The starting design, a 69-residue minibinder, sat against the β-sheet of its target, a bacterial DUF3240 domain-containing protein. All structures and binding outcomes described here were computed, not measured.

Target sequence: MNTEMNAPHDEQGAEWIRLNLVFPPALEDAVTGTLMTDITLPGFTLLHAEGHSSDFTHASIREQVRGRIDRRVLWVVIERERVDSLLAALRQRIASNDVRWWMEPVMAMGRLV

Starting sequence: SEEERRQVERAISALRAEVAEEKREALEAGASEEERSKIAVSVVTPSNWLVAVDASGNASIYKLLPAGS

The predicted pose of the binder on its target:
């Protein structure tokens, strides 16, 4: 198998990813404000969510649902090379360790027309 | 519900297997230990749960709320 079969790296450094950010509602304005300040970013998707324990049991889930931890989930599709600068910009406005992030490769993208 | 819980449990198991495979593939491709330690994967279940697993196998679980609800 040829190493050039790695889809996200088919072009010279033009690798796209979906960045996932999860944070409490109190940080929503700081996160979205940072993203909107960078006019070269594509849009983002903001979702409301409830955080749950990884210790997933039947009774525990029901109890945690009643005491729910509100979360925001934000998805943005950007070039991989821009992730470090975006995270650095966020860190300048947010000192909290309550922002979780990860990224996933985007295999292909485009507009329908 | 019981079906939602089963979906999340299956997702965690599947994602842990996927992380292990991605770590193995990255090693074969020459990735450093530092790069492999940053691997994470996620999925949204049919009942709209976001499940993520990191390189250590730790799961994060979020119930996504519909935009129009």
């Amino acid at each position: 198998m040829n190493t050039e079969m790695n889809a996200p790296h088919d072009e010279q450094g033009a690798e796209w990813i979906r960045l996932n950010l999860v944070f409490p509602p109190a940080l929503e304005d700081a996160v979205t404000g940072t993203l909107m300040t960078d006019i070269t970013l594509p849009g983002f998707t903001l979702l409301h969510a409830e955080g749950h324990s990884s210790d997933f049991t039947h009774a525990s889930i029901r109890e945690q649902v009643r005491g729910r931890i509100d979360r925001r989930v934000l998805w943005v599709v950007i070039e991989r090379e821009r992730v470090d600068s975006l995270l650095a910009a966020l860190r300048q406005r947010i000192a909290s360790n309550d922002v979780r992030w990860w990224m996933e490769p985007v295999m292909a993208m485009g507009r329908l027309v | 519900s019981e079906e939602e819980r089963r979906q999340v449990e299956r997702a965690i198991s599947a994602l842990r297997a996927e992380v292990a495979e991605e770590k193995r593939e990255a090693l074969e491709a020459g990735a450093s230990e530092e790069e492999r330690s940053k691997i994470a994967v996620s999925v949204v279940t049919p009942s709209n749960w976001l499940v993520a697993v990191d390189a250590s196998g730790n799961a994060s679980i979020y119930k996504l709320l519909p935009a129009g609800s």

Binder Ile61, Lys63 and Leu65, along the third strand and the loop beyond, paired backbones with target His52, Glu50 and His48, while binder Leu64 rested on target Leu47 and Val73. Across the sheet, binder Ala40, Ser42, Leu50 and Ala52 gathered around target Trp102.

The first trial introduced Lys63Glu and Leu64Gln, and predicted affinity fell far below the baseline, the best design so far. No reliable pose emerged. Glutamine may have suited the hydrophobic Leu47 and Val73 of the target poorly, although the accompanying charge reversal could also have mattered.

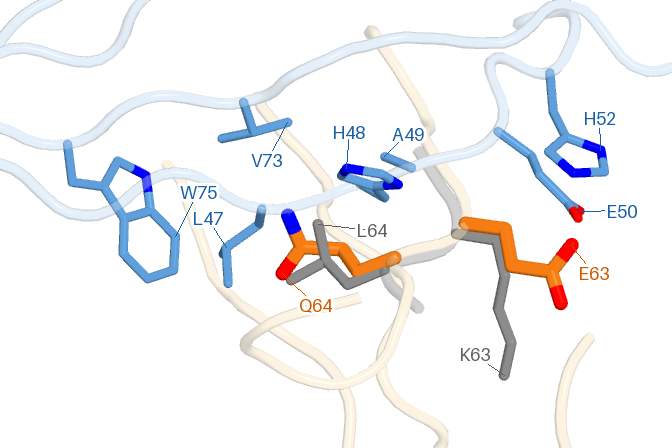
Lys63Glu and Leu64Gln overlaid on the baseline pose near target Leu47, Glu50 and Val73, with old side chains gray, new ones orange and target residues blue. These views use one predicted model apiece and draw its polar contacts as dashes; a bond that most other predictions lack is treated as absent in the text.

For Leu64Phe with Leu65Phe, the prediction was much poorer binding. Binder Leu65 had lain along target His48, Ala49 and Glu50, but the variant could not be placed with confidence. Both positions stayed hydrophobic, suggesting a problem of size or shape.

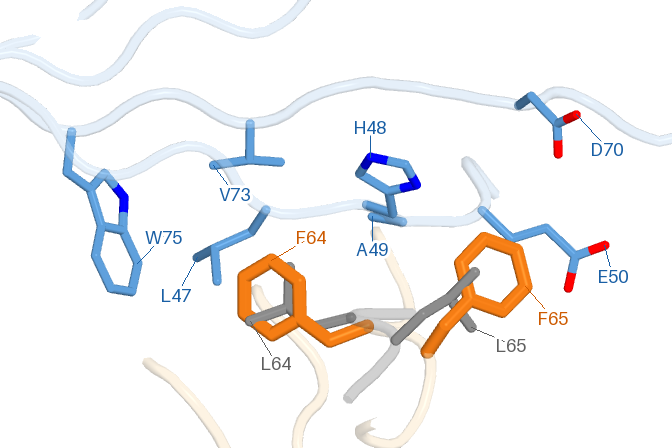
Leu64Phe and Leu65Phe beside target Leu47, His48 and Val73.

With Ile39Met, Ala52Pro and Ser60Tyr, the target was expected to be held more tightly, and all three were carried forward. Binder Tyr60 kept serine's hydrogen bond to target Arg100 and added packing against it, a plausible source of the gain. Binder Pro52 still met target Trp102, and Met39 found no lasting partner.

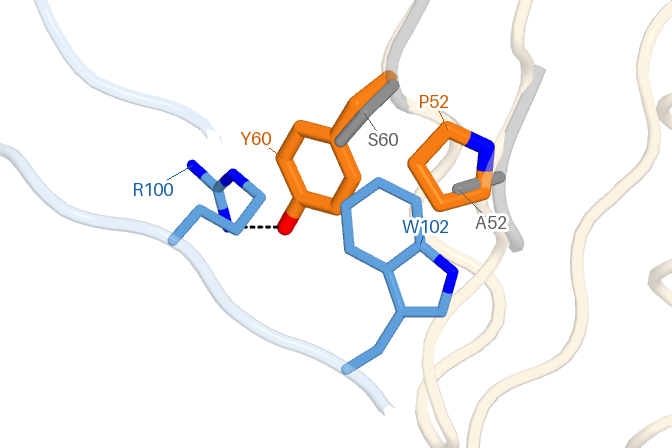
Ser60Tyr and Ala52Pro with target Arg100 and Trp102.

Together, Glu2Asp, Ser42Ala, Lys63Leu and Leu64Gln were predicted to weaken binding greatly, and gave no dependable pose. Alanine lacked the hydroxyl with which binder Ser42 had bonded to target Trp102 and Glu104, and glutamine again replaced a leucine lying on hydrophobic surface. Either might have contributed.

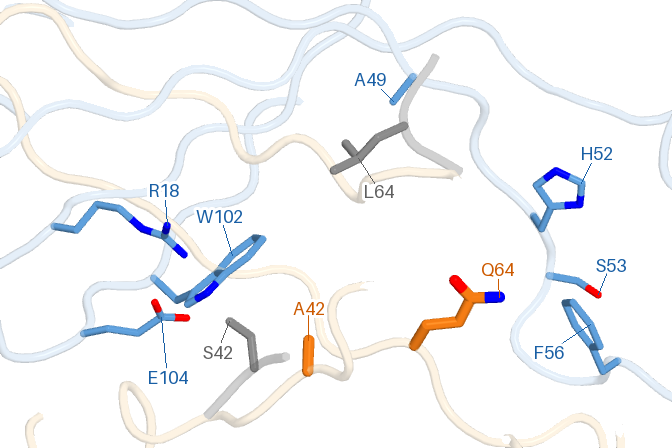
Ser42Ala and Leu64Gln overlaid on the baseline pose, with target Ala49, Trp102 and Glu104.

The modelled effect of Glu35Ala with Leu50Trp was to improve binding, and this variant became the baseline. Leucine had reached target Val73 and Trp102; the broad indole also covered Asn20, Val22 and Trp75, probably filling spare room over the sheet. Binder Ala35 only grazed the target. Binder Lys38 and Ala40 gained backbone hydrogen bonds to target Met103, although Ser42 lost its hold on target Trp102.

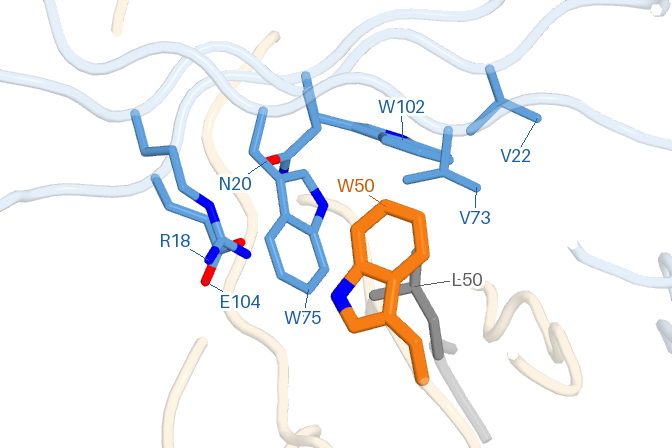
Leu50Trp among target Asn20, Val22, Val73, Trp75 and Trp102.

The next variant carried Glu22Arg, Ala35Ser, Trp49Tyr and Asn58Lys; predicted affinity rose, and all were retained. The new hydroxyl of binder Ser35 bonded to target Arg80, and binder Arg22 settled against target Pro105. These gains apparently outweighed the loss of contact between position 49 and target His52, and the placement of binder Lys58 near the similarly positive target Arg100.

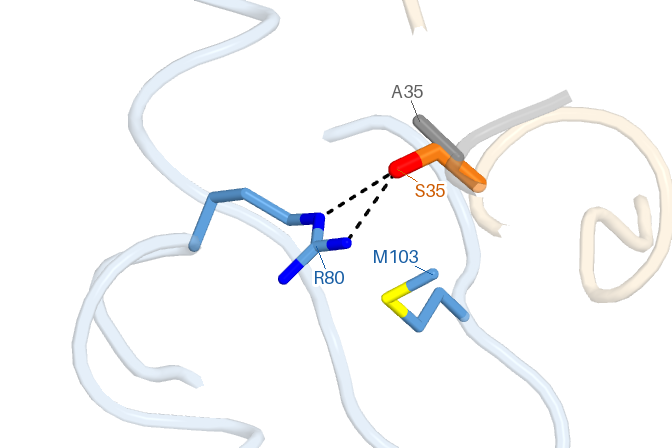
Ala35Ser with target Arg80 and Met103.

Tyr60Trp, Tyr62Asn and Ser69Phe amounted to far poorer predicted binding, with the pose unresolved. Binder Tyr60 had engaged target Arg100 and Trp102, and Tyr62 had covered target Val22 and Gly51. Replacing these tyrosines likely cost more than changing the peripheral Ser69.

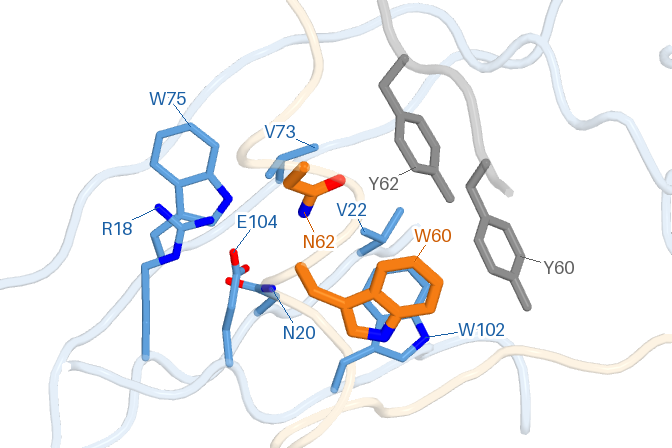
Tyr62Asn and Tyr60Trp overlaid on the baseline pose, with target Val22 and Trp102.

With Tyr62Phe and Leu64Gln in place, the target was predicted to be held more weakly. Phenylalanine preserved the ring's contacts and added target Arg71, whereas glutamine merely brushed target Leu47, where leucine had packed. This pointed to position 64, though its effect was not isolated.

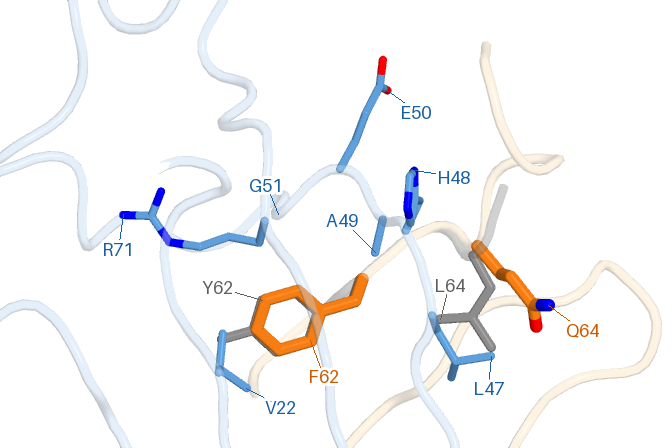
Tyr62Phe and Leu64Gln with target Val22, Leu47, Gly51 and Arg71.

The combination of Arg22Glu, Pro52Ala, Ile61Leu and Leu65Glu was computed to weaken binding sharply. The first three positions kept their partners. Binder Glu65 retained its backbone bond but lost packing with target Ala49 and Glu50 and approached target Asp70, so lost surface and charge repulsion were likely causes.

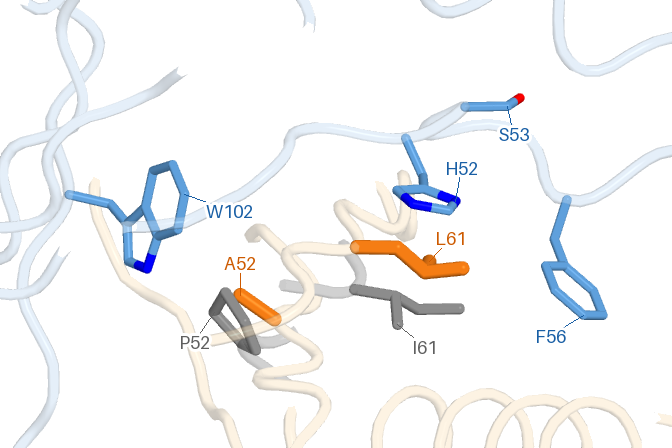
Ile61Leu and Pro52Ala with target His52, Phe56 and Trp102.

What Lys38Arg, Val44Ile and Lys63Phe did to predicted binding was reduce it severely. Binder Lys38 had leaned on target Trp101, Val44 had skimmed target Trp75, and Lys63 had bonded through its backbone alone. The variant had no trustworthy pose, and these contacts did not explain the loss.

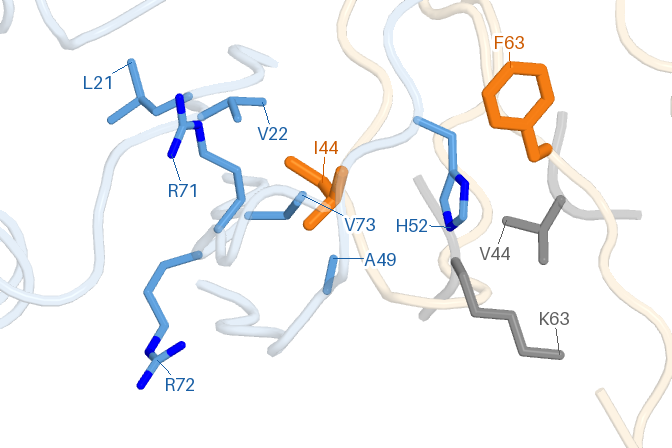
Lys63Phe and Val44Ile overlaid on the baseline pose, with target Val22, His52 and Val73.

With Asp54Glu, Tyr60Gly, Leu65Phe and Gly68Val on the binder, computed affinity dropped far below the baseline, and placement was uncertain. Glycine removed the side chain that had held target Arg100, and phenylalanine again enlarged position 65; both were plausible liabilities.

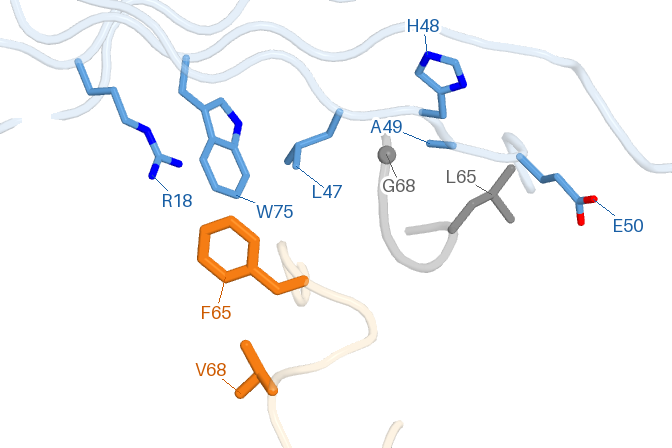
Leu65Phe and Gly68Val overlaid on the baseline pose, with target His48, Ala49 and Glu50.

The verdict on Ser42Gly, Tyr60Lys and Leu64Tyr was much poorer modelled binding, without a credible pose. Glycine could not reproduce the side-chain bonds of binder Ser42 to target Arg18 and Glu104. Lysine may also have been repelled by target Arg100, and tyrosine may have fitted poorly beside target Leu47.

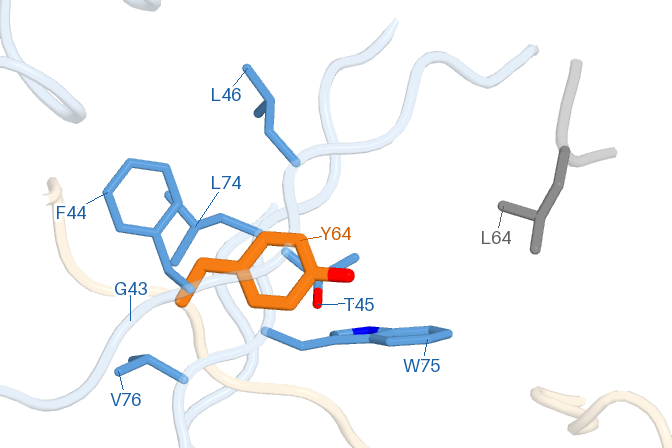
Leu64Tyr overlaid on the baseline pose, with target Thr45, Leu46 and Trp75.

A binder bearing Lys38Gly and Lys58Glu was expected to hold the target more weakly. Binder Gly38 kept the backbone bond to target Met103 but lost contact with target Trp101. Removing the positive charge near target Arg100 did not compensate, perhaps because glycine both sacrificed packing and loosened its helix.

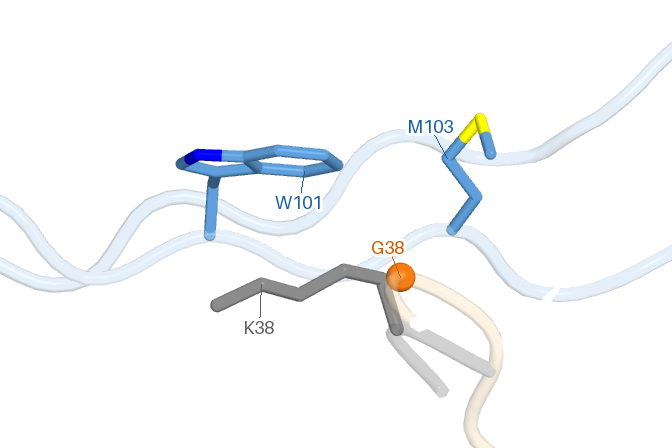
Lys38Gly with target Trp101 and Met103.

In the following trial, Lys38Ile, Ala40Asn, Val41His and Leu65Asn were predicted to weaken binding greatly. Binder Ile38 touched target Met103 but lost the backbone bond to it and the contact with Trp101, while binder Asn65 kept only its backbone bond. Asn40 preserved alanine's contacts, and new packing, including binder His41 against target Pro105, seemingly could not offset the losses.

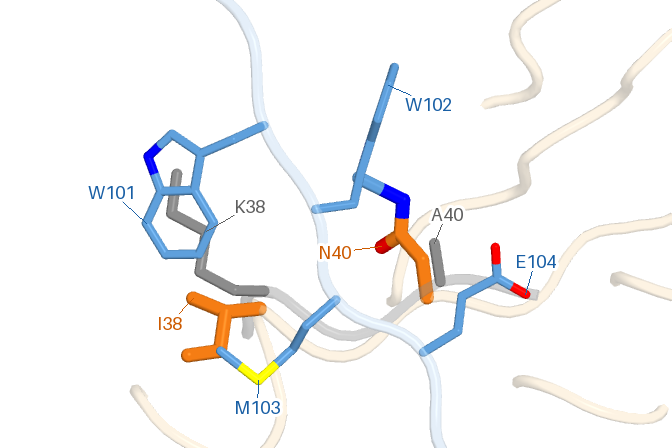
Ala40Asn and Lys38Ile with target Trp101, Trp102 and Met103.

The effect of Met39Arg with Ser69Ala was to reduce predicted binding. Methionine had rested on target Pro105; arginine instead formed a salt bridge with target Glu15 but came near target Arg80, whose hydrogen bond to binder Ser35 disappeared. The charge may therefore have cost more than it earned. Binder Ala69 gave up only a marginal contact.

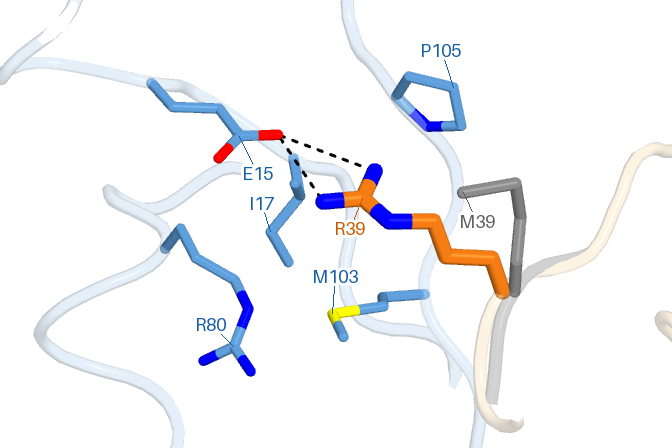
Met39Arg with target Glu15, Arg80, Met103 and Pro105.

In the variant combining Pro52Arg and Tyr60Phe, predicted affinity decreased steeply. Binder Arg52 brought positive charge near target Arg100, while Phe60, lacking a hydroxyl, no longer bonded to it. Possibly as a result, the pose shifted, and binder Ser35 and Lys38 lost their interactions with target Arg80, Trp101 and Met103.

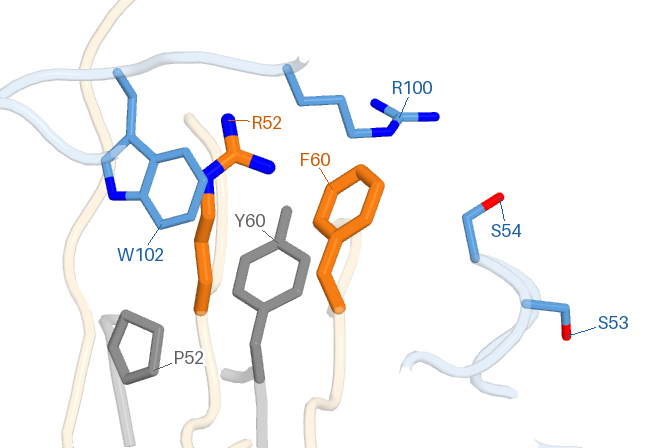
Tyr60Phe and Pro52Arg with target Ser54, Arg100 and Trp102.

The best design overall came from the sixth trial and was predicted to bind far better than the start, with a confidently modelled interface. It carried Glu22Arg, Glu35Ser, Ile39Met, Trp49Tyr, Leu50Trp, Ala52Pro, Asn58Lys and Ser60Tyr.

Final sequence: SEEERRQVERAISALRAEVAERKREALEAGASEESRSKMAVSVVTPSNYWVPVDASGKAYIYKLLPAGS

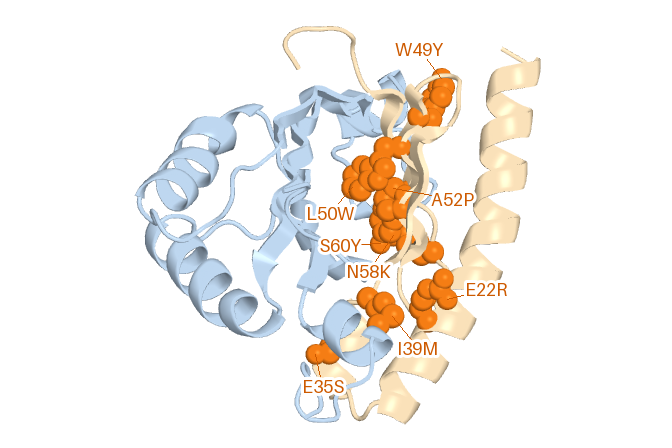
The final complex, with the target pale blue, the binder pale orange and side chains differing from the start as orange spheres.

Because substitutions always came in groups, preferences at single positions remained inferences. The predictions favored backbone pairing on both sides of the target's sheet, from binder positions 61, 63 and 65 to target His52, Glu50 and His48, and from positions 38 and 40 to target Met103. Between these anchors, they favored a broad aromatic at binder position 50, a compact residue at 52, tyrosine at 60 against target Arg100, a ring at 62 and leucines at 64 and 65. Small hydroxyl side chains at 35 and 42 and lysine at 38 completed the interface. They disfavored polar or aromatic replacements for either leucine, glycine in place of contacting side chains, and positive charge at binder positions 39, 52 or 60, near target Arg80 and Arg100.